# Side-chain changes in a minibinder against SdhE

The surface of the bacterial FAD assembly factor SdhE that this binder covers is mainly one face of a helix, where hydrophobic side chains lie beside acidic ones. It extends to a nearby loop, the start of another helix and the target's N-terminus. The binder is a helical miniprotein of 94 residues.

Target sequence: MANRSKLQWLCRRGSLELDIILSRYLERCYDEAPAAEQFLFEALLDLPDTELQRFFIGGQDPIDGGILKIVRTIRSLSAITS

Starting binder sequence: PSLKELLETNPPVRQIRRNIEDLREAIQELASPSTRRFVSRQLDEIARILEGSGSPDAAKRALREHRRRVGRHLYAGVIRRLIDFIIEVIEAAQ

Predicted structure:
């Protein structure tokens, strides 16, 4: 949906941990993901850095079911791959 | 060429229809009822513009107008980017 350069720009949050987590998903998973997952990832990238830190650093779950689904997918990538 | 011709013959423009349908179906399974309603209304309007516009310029103008009317929502930003992508595809096909 969105072009790759825009996605790479949106993954840069100014936090080393967030930048790594989000860019890893974009580089490894995004192109092969179903269209709905791509849509959810793009929606996730629209959230403030404080929310993303809560989800990926703080371990808290988002309220929105769609955002929760993509958060869980990204978390599983970090837990499985080195 | 007319927008109808592009929708029928130009592969990237034709793929827009399929992408909208695939997304509409997938969202029905993943999002809350209120989110599904918001996203479906946006996708329906985009489809109405593409099917109802007589020319690529009219479609792009109507898409830009709809983009401005996308309200505040968790998914509004991704809808706006989808609209921008569709405009770019139409523009490249001209």
């Amino acid at each position: 949906m969105a072009n790759r350069s825009k996605l790479q720009w949106l993954c840069r949050r100014g936090s080393l941990e967030l930048d790594i987590i989000l860019s890893r998903y974009l580089e490894r998973c995004y192109d092969e993901a179903p269209a709905a997952e791509q849509f959810l990832f793009e929606a996730l990238l629209d959230l403030p850095d404080t929310e993303l830190q809560r989800f990926f650093i703080g371990g808290q779950d988002p309220i929105d079911g769609g955002i929760l689904k993509i958060v869980r997918t990204i978390r599983s990538l970090s837990a499985i791959t080195s | 060429p007319s927008l109808k011709e592009l929708l029928e013959t130009n592969p990237p423009v034709r793929q827009i229809r399929r992408n909208i349908e695939d997304l509409r179906e997938a969202i029905q399974e993943l999002a809350s009822p209120s989110t599904r309603r918001f996203v479906s209304r946006q996708l329906d309007e985009i489809a109405r513009i593409l099917e109802g516009s007589g020319s690529p310029d009219a479609a792009k103008r109507a898409l830009r107008e709809h983009r401005r009317r996308v309200g505040r929502h968790l998914y509004a930003g991704v809808i706006r980017r989808l609209i921008d992508f569709i405009i770019e595809v139409i523009e490249a096909a001209q």

All structures and outcomes here are computed from a structural model, so they are plausible predictions that no measurement has confirmed. Each variant is made from, and compared with, the reference: the best design so far, initially the starting binder.

## 1. L to H at position 30

Binder L30, in helix 2, rests against target K69. Mutating it to histidine is predicted to be damaging. H30 keeps that contact and reaches target G65, but binder Y75 and I79 both lose contact with target F39. The more polar ring may shift how the binder sits, with effects well beyond its own neighbors.

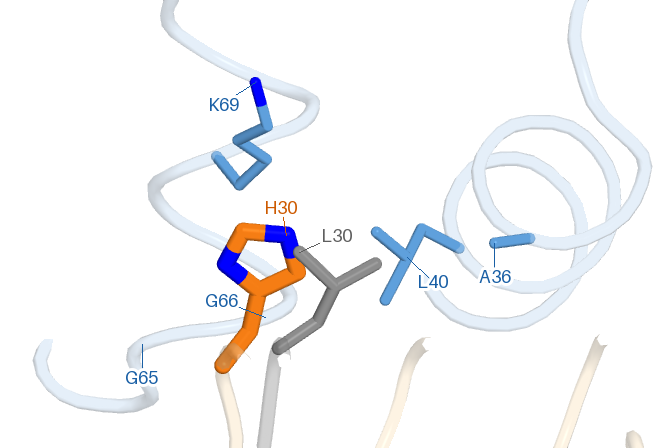
L to H at position 30, with the old side chain in gray, the new one in orange, and target residues including G65 and K69 in blue. Throughout, dashed lines are the polar contacts of just the one model drawn; the text goes by what most predictions agree on, which may be fewer bonds.

## 2. T to I at position 35

In helix 3, binder T35 only grazes target D64. With isoleucine here, predicted affinity falls. The new side chain makes fuller contact with D64, but a hydrocarbon group pressed against a carboxylate may shield the charge from water without offering a hydrogen bond in return.

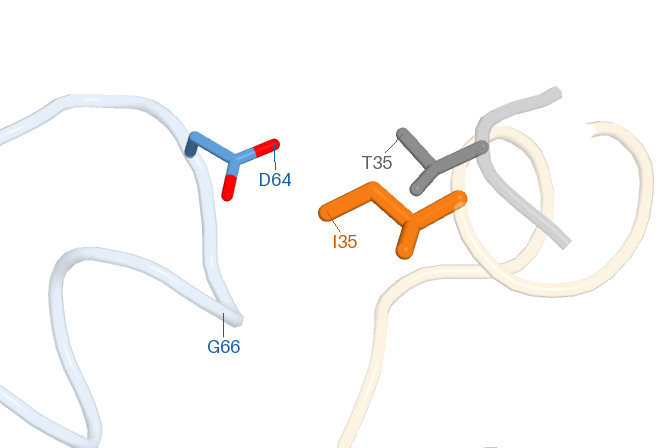
T to I at position 35, beside target D64 and G66.

## 3. R to F at position 81

Binder R81, in helix 5, touches target K6, forms salt bridges with target E42 and D46, and hydrogen bonds to the E42 backbone. Phenylalanine in its place is expected to reduce affinity sharply. The ring lies against target K6, L7 and E42 and makes no polar bonds. A rigid, bulky hydrophobe probably fits poorly among these charged side chains.

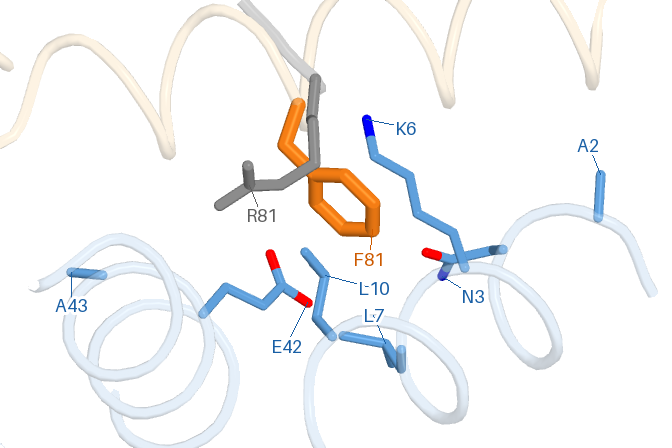
R to F at position 81, with target K6, L7 and E42 among the residues shown.

## 4. Y to Q at position 75

Binder Y75, in helix 5, nestles against target F39, L40, A43 and D64, and hydrogen bonds to D64. The glutamine variant underperforms badly in silico. The model cannot place it reliably on the target, so its contacts are unknown. Glutamine can form hydrogen bonds, but likely cannot replace the broad ring that covers this hydrophobic patch.

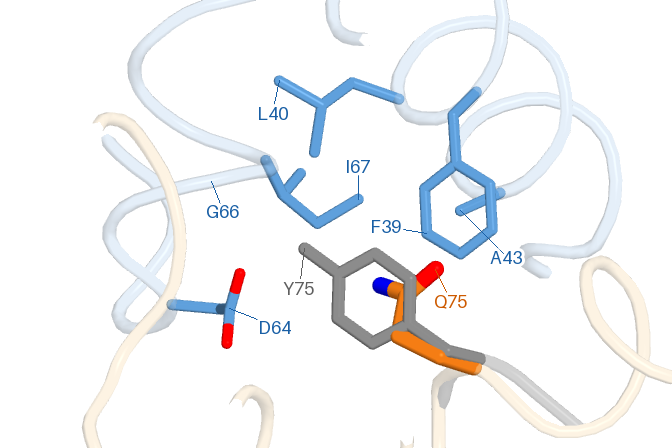
Y to Q at position 75, overlaid on the reference pose near target F39, L40, A43 and D64.

## 5. L to E at position 30

This mutation puts a negative charge where binder L30 touches target K69. The modelled interaction gets much weaker. That happens even though E30 keeps the contact, forms a salt bridge with K69 and makes a backbone-to-backbone hydrogen bond with target G66. Partly removing glutamate from water may cost more than these bonds repay, so an added salt bridge need not be a gain.

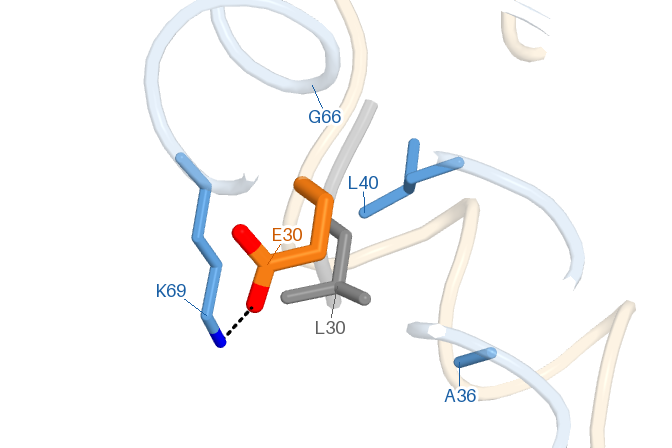
L to E at position 30, near target G66 and K69.

## 6. L to R at position 23 and L to A at position 74

Binder L23, in helix 2, contacts target F39, while binder L74, in a loop, contacts target L47, D64 and I67. Together the mutations are predicted to be severely damaging, and no dependable bound arrangement emerges. Arginine brings charge to a hydrophobic contact and alanine removes nonpolar surface. Either or both could be responsible.

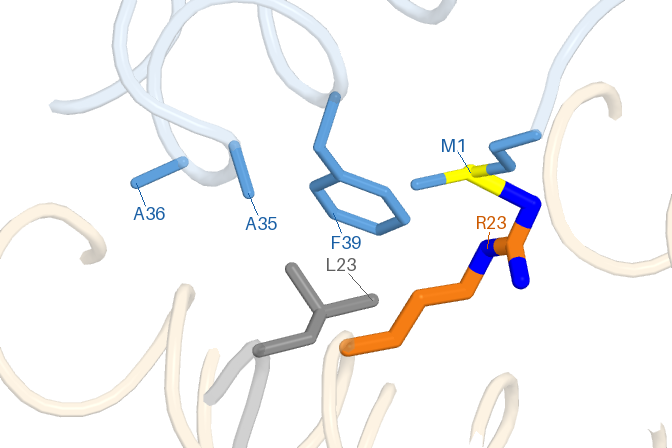
L to R at position 23, with target M1, A35, A36 and F39.

## 7. R to Q at position 81

A neutral, polar glutamine replaces binder R81, which forms salt bridges with target E42 and D46. The mutation is predicted to be tolerated, with no clear gain, so the reference keeps arginine. Q81 only brushes target K6, E42 and D46, while binder F85 gains contact with target A2. The salt bridges thus seem dispensable, suggesting that phenylalanine's penalty at position 81 comes from its bulk or nonpolar character.

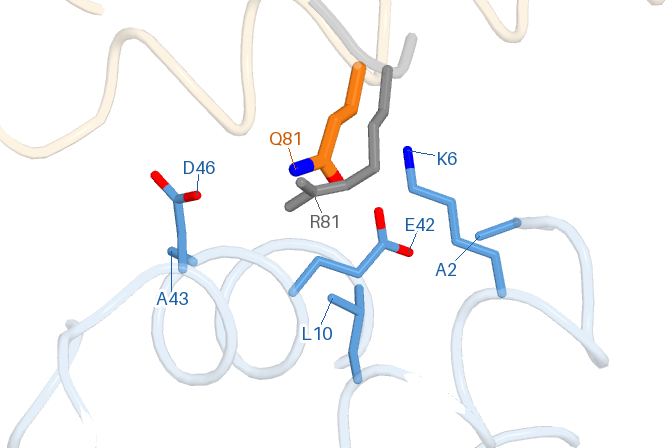
R to Q at position 81, near target K6, E42 and D46.

## 8. L to S at position 30 and Y to W at position 75

Binder L30 leans on target K69, and binder Y75 covers target F39, L40 and A43 while bonding to D64. When both are mutated, predicted affinity falls steeply, and the binder's placement becomes uncertain. Serine offers little nonpolar surface, and tryptophan is larger than tyrosine and lacks its hydroxyl. This variant cannot separate the two effects.

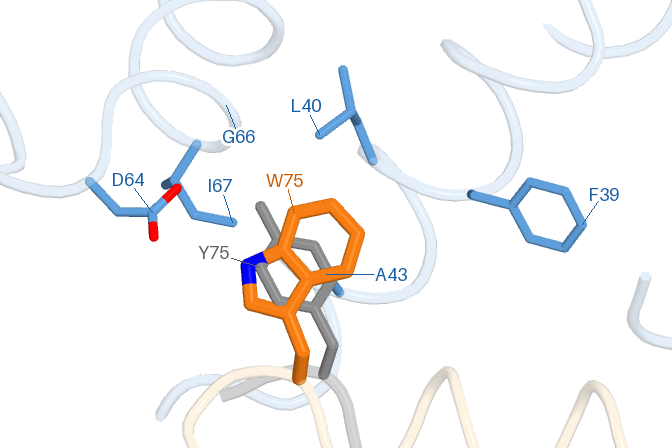
Y to W at position 75, with target F39, L40, A43 and D64.

## 9. V to Y at position 78

Binder V78, in helix 5, sits against target F39 and E42 and has a backbone hydrogen bond to target D46. Tyrosine here is expected to reduce affinity greatly. The model finds no convincing way to dock this variant. There is probably too little room between the two helices for an aromatic ring.

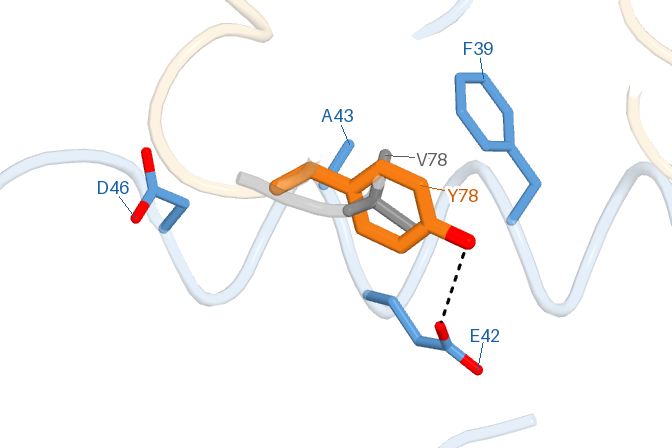
V to Y at position 78, facing target F39, E42, A43 and D46.

## 10. A to T at position 26 and F to Y at position 85

Binder A26, in helix 2, scarcely reaches target A36, and binder F85, in helix 5, touches target M1. The double variant outperforms the reference in silico and replaces it, so both mutations carry forward. T26 now sits against A36, Y85 keeps the M1 contact, and binder L30 gains contact with target G66. Threonine may fill a small gap, and tyrosine's hydroxyl may suit a partly exposed edge, but neither can be credited alone.

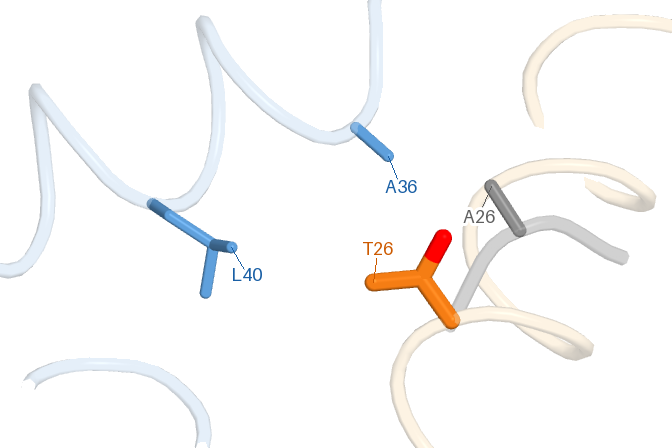
A to T at position 26, beside target A36 and L40.

## 11. V to A at position 78

In the new reference, binder V78 contacts target F39, E42 and A43. Shortening it to alanine is predicted to be advantageous, and this variant becomes the reference. A78 still touches F39 and A43 but no longer E42, and binder Y75 gains a hydrogen bond to the backbone of target I67. A smaller side chain may let the helices settle together, which also fits the result with tyrosine at position 78.

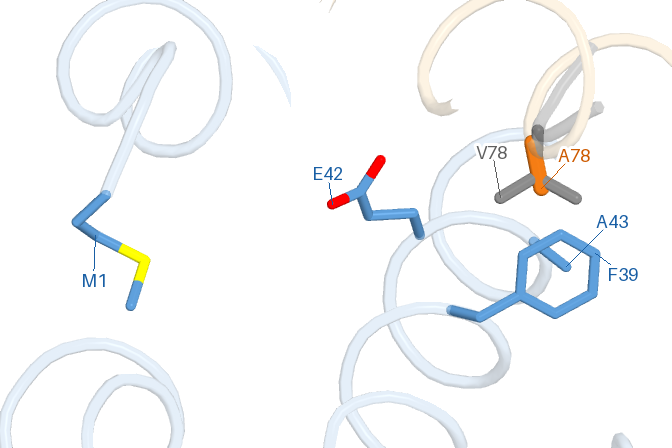
V to A at position 78, near target F39, E42 and A43.

## 12. L to Y at position 74 and Y to N at position 75

Binder L74 now touches target D64. Its neighbor Y75 covers target F39, L40 and A43 and hydrogen bonds to target D64 and the I67 backbone. With both mutations, the modelled interaction gets far weaker, and no trustworthy contacts can be read. Loss of the ring at position 75 is a likely cause, as with glutamine, though added bulk at position 74 may contribute.

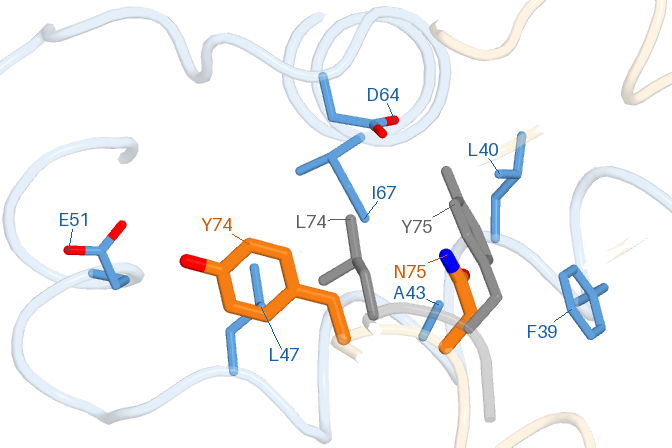
L to Y at position 74 and Y to N at position 75, with target F39, L47, D64 and I67.

## 13. L to D at position 30 and Y to Q at position 75

Binder L30 contacts target G66 and K69, while binder Y75 spans the surface from target F39 to D64. This pair of mutations underperforms by a wide margin in silico, leaving the bound geometry unresolved. Glutamine at position 75 is already very damaging alone in the modelled starting design, so the result says little about aspartate at position 30.

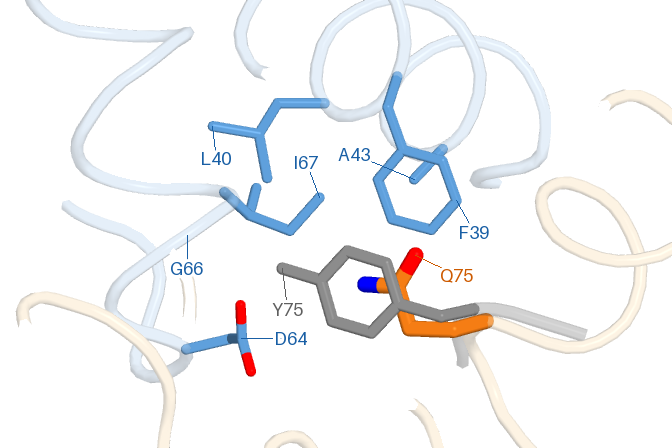
Y to Q at position 75, with the variant superimposed on the reference pose beside target F39, L40, D64 and I67.

## 14. E to H at position 88

Binder E88, in helix 5, has no persistent contact with the target. Predicted affinity is essentially unchanged with histidine, and the reference stays as it is. H88 makes no lasting contact either, so the position probably lies outside the working interface.

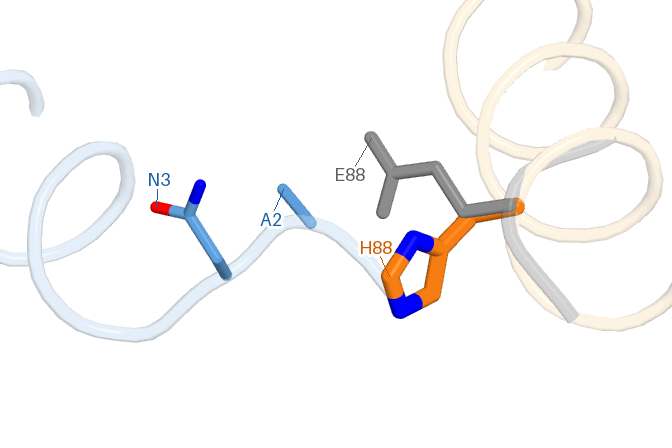
E to H at position 88, shown with target A2 and N3.

## 15. I to M at position 79

Binder I79, in helix 5, lies against target F39. Methionine is predicted to be tolerated but brings no clear benefit and is not kept. M79 preserves the F39 contact, and binder A78 picks up target E42. One hydrophobic side chain apparently stands in for the other.

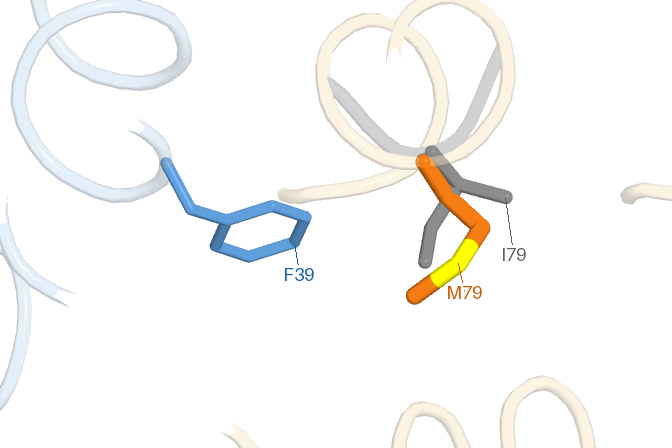
I to M at position 79, next to target F39.

## 16. I to T at position 79

The same binder isoleucine, in contact with target F39, now becomes a smaller and more polar threonine. The modelled interaction stays about as strong, and the reference retains I79. T79 only skims F39, while binder A78 gains contact with target E42 and binder L82 with target M1. These contacts may compensate, or position 79 may simply contribute little.

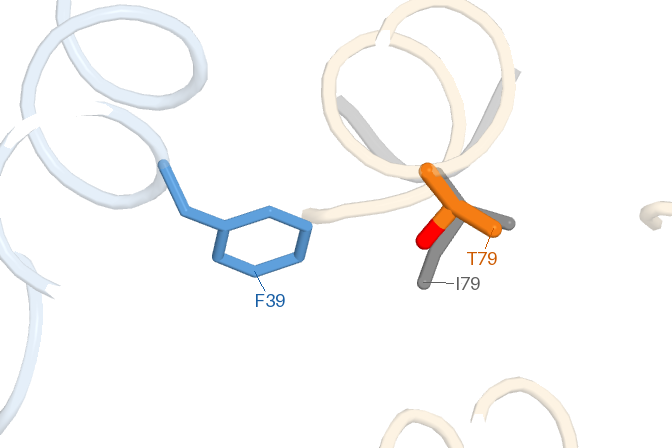
I to T at position 79, next to target F39.

## 17. L to I at position 23

Binder L23 touches target A36 and F39 in the reference, and isoleucine is the same size but branches closer to the backbone. The mutation is expected to enhance affinity and is carried forward. I23 keeps both contacts, while binder I27 gains contact with target F39, binder L30 with target G65, and binder L74 with target I67. Its own partners do not explain the gain, but its shape may help the whole binder seat more closely.

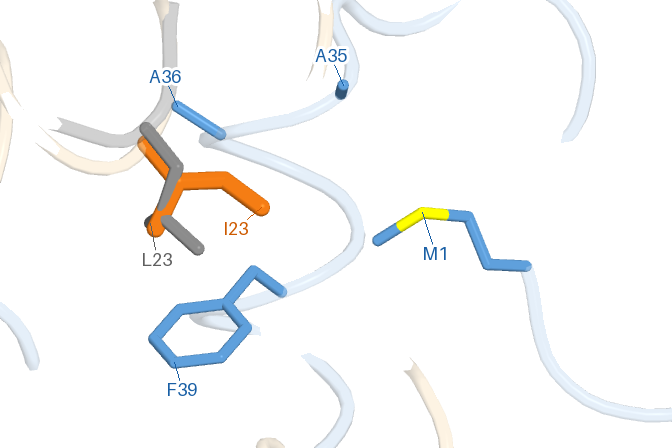
L to I at position 23, with target M1, A35, A36 and F39.

## The resulting design

The best design overall is variant 17, which far outperforms the starting binder in silico. It carries L to I at position 23, A to T at position 26, V to A at position 78 and F to Y at position 85, and its interface is predicted with confidence.

Final binder sequence: PSLKELLETNPPVRQIRRNIEDIRETIQELASPSTRRFVSRQLDEIARILEGSGSPDAAKRALREHRRRVGRHLYAGAIRRLIDYIIEVIEAAQ

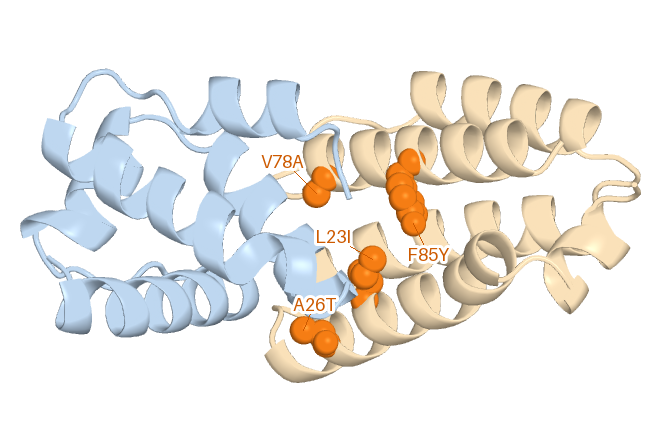
The whole final complex, with the target in pale blue, the binder in pale orange, and side chains that differ from the start as orange spheres.

## What SdhE wants from a binder

The predictions favor a close hydrophobic fit around target F39, supplied by binder I23, I27, Y75, A78 and I79. Tyrosine at position 75 appears central, pairing a broad ring with hydrogen bonds to target D64 and the I67 backbone. Every variant that replaces it fares far worse. Position 78 favors a small side chain, and position 23 isoleucine over leucine.

Around this core, the predictions favor leucine at binder position 30, against target G65, G66 and K69. Binder T26 and Y85 are supported as a pair. Binder L74 is reasonable to keep, although it is never mutated alone. Position 81 suits a flexible polar residue such as arginine or glutamine, position 79 accepts methionine or threonine, and position 88 accepts histidine.

The changes to avoid, according to the model, are tyrosine at position 78, phenylalanine at 81, histidine or glutamate at 30, and isoleucine at 35 beside target D64. On this surface, predicted affinity seems to depend more on side chains of fitting size and shape than on salt bridges.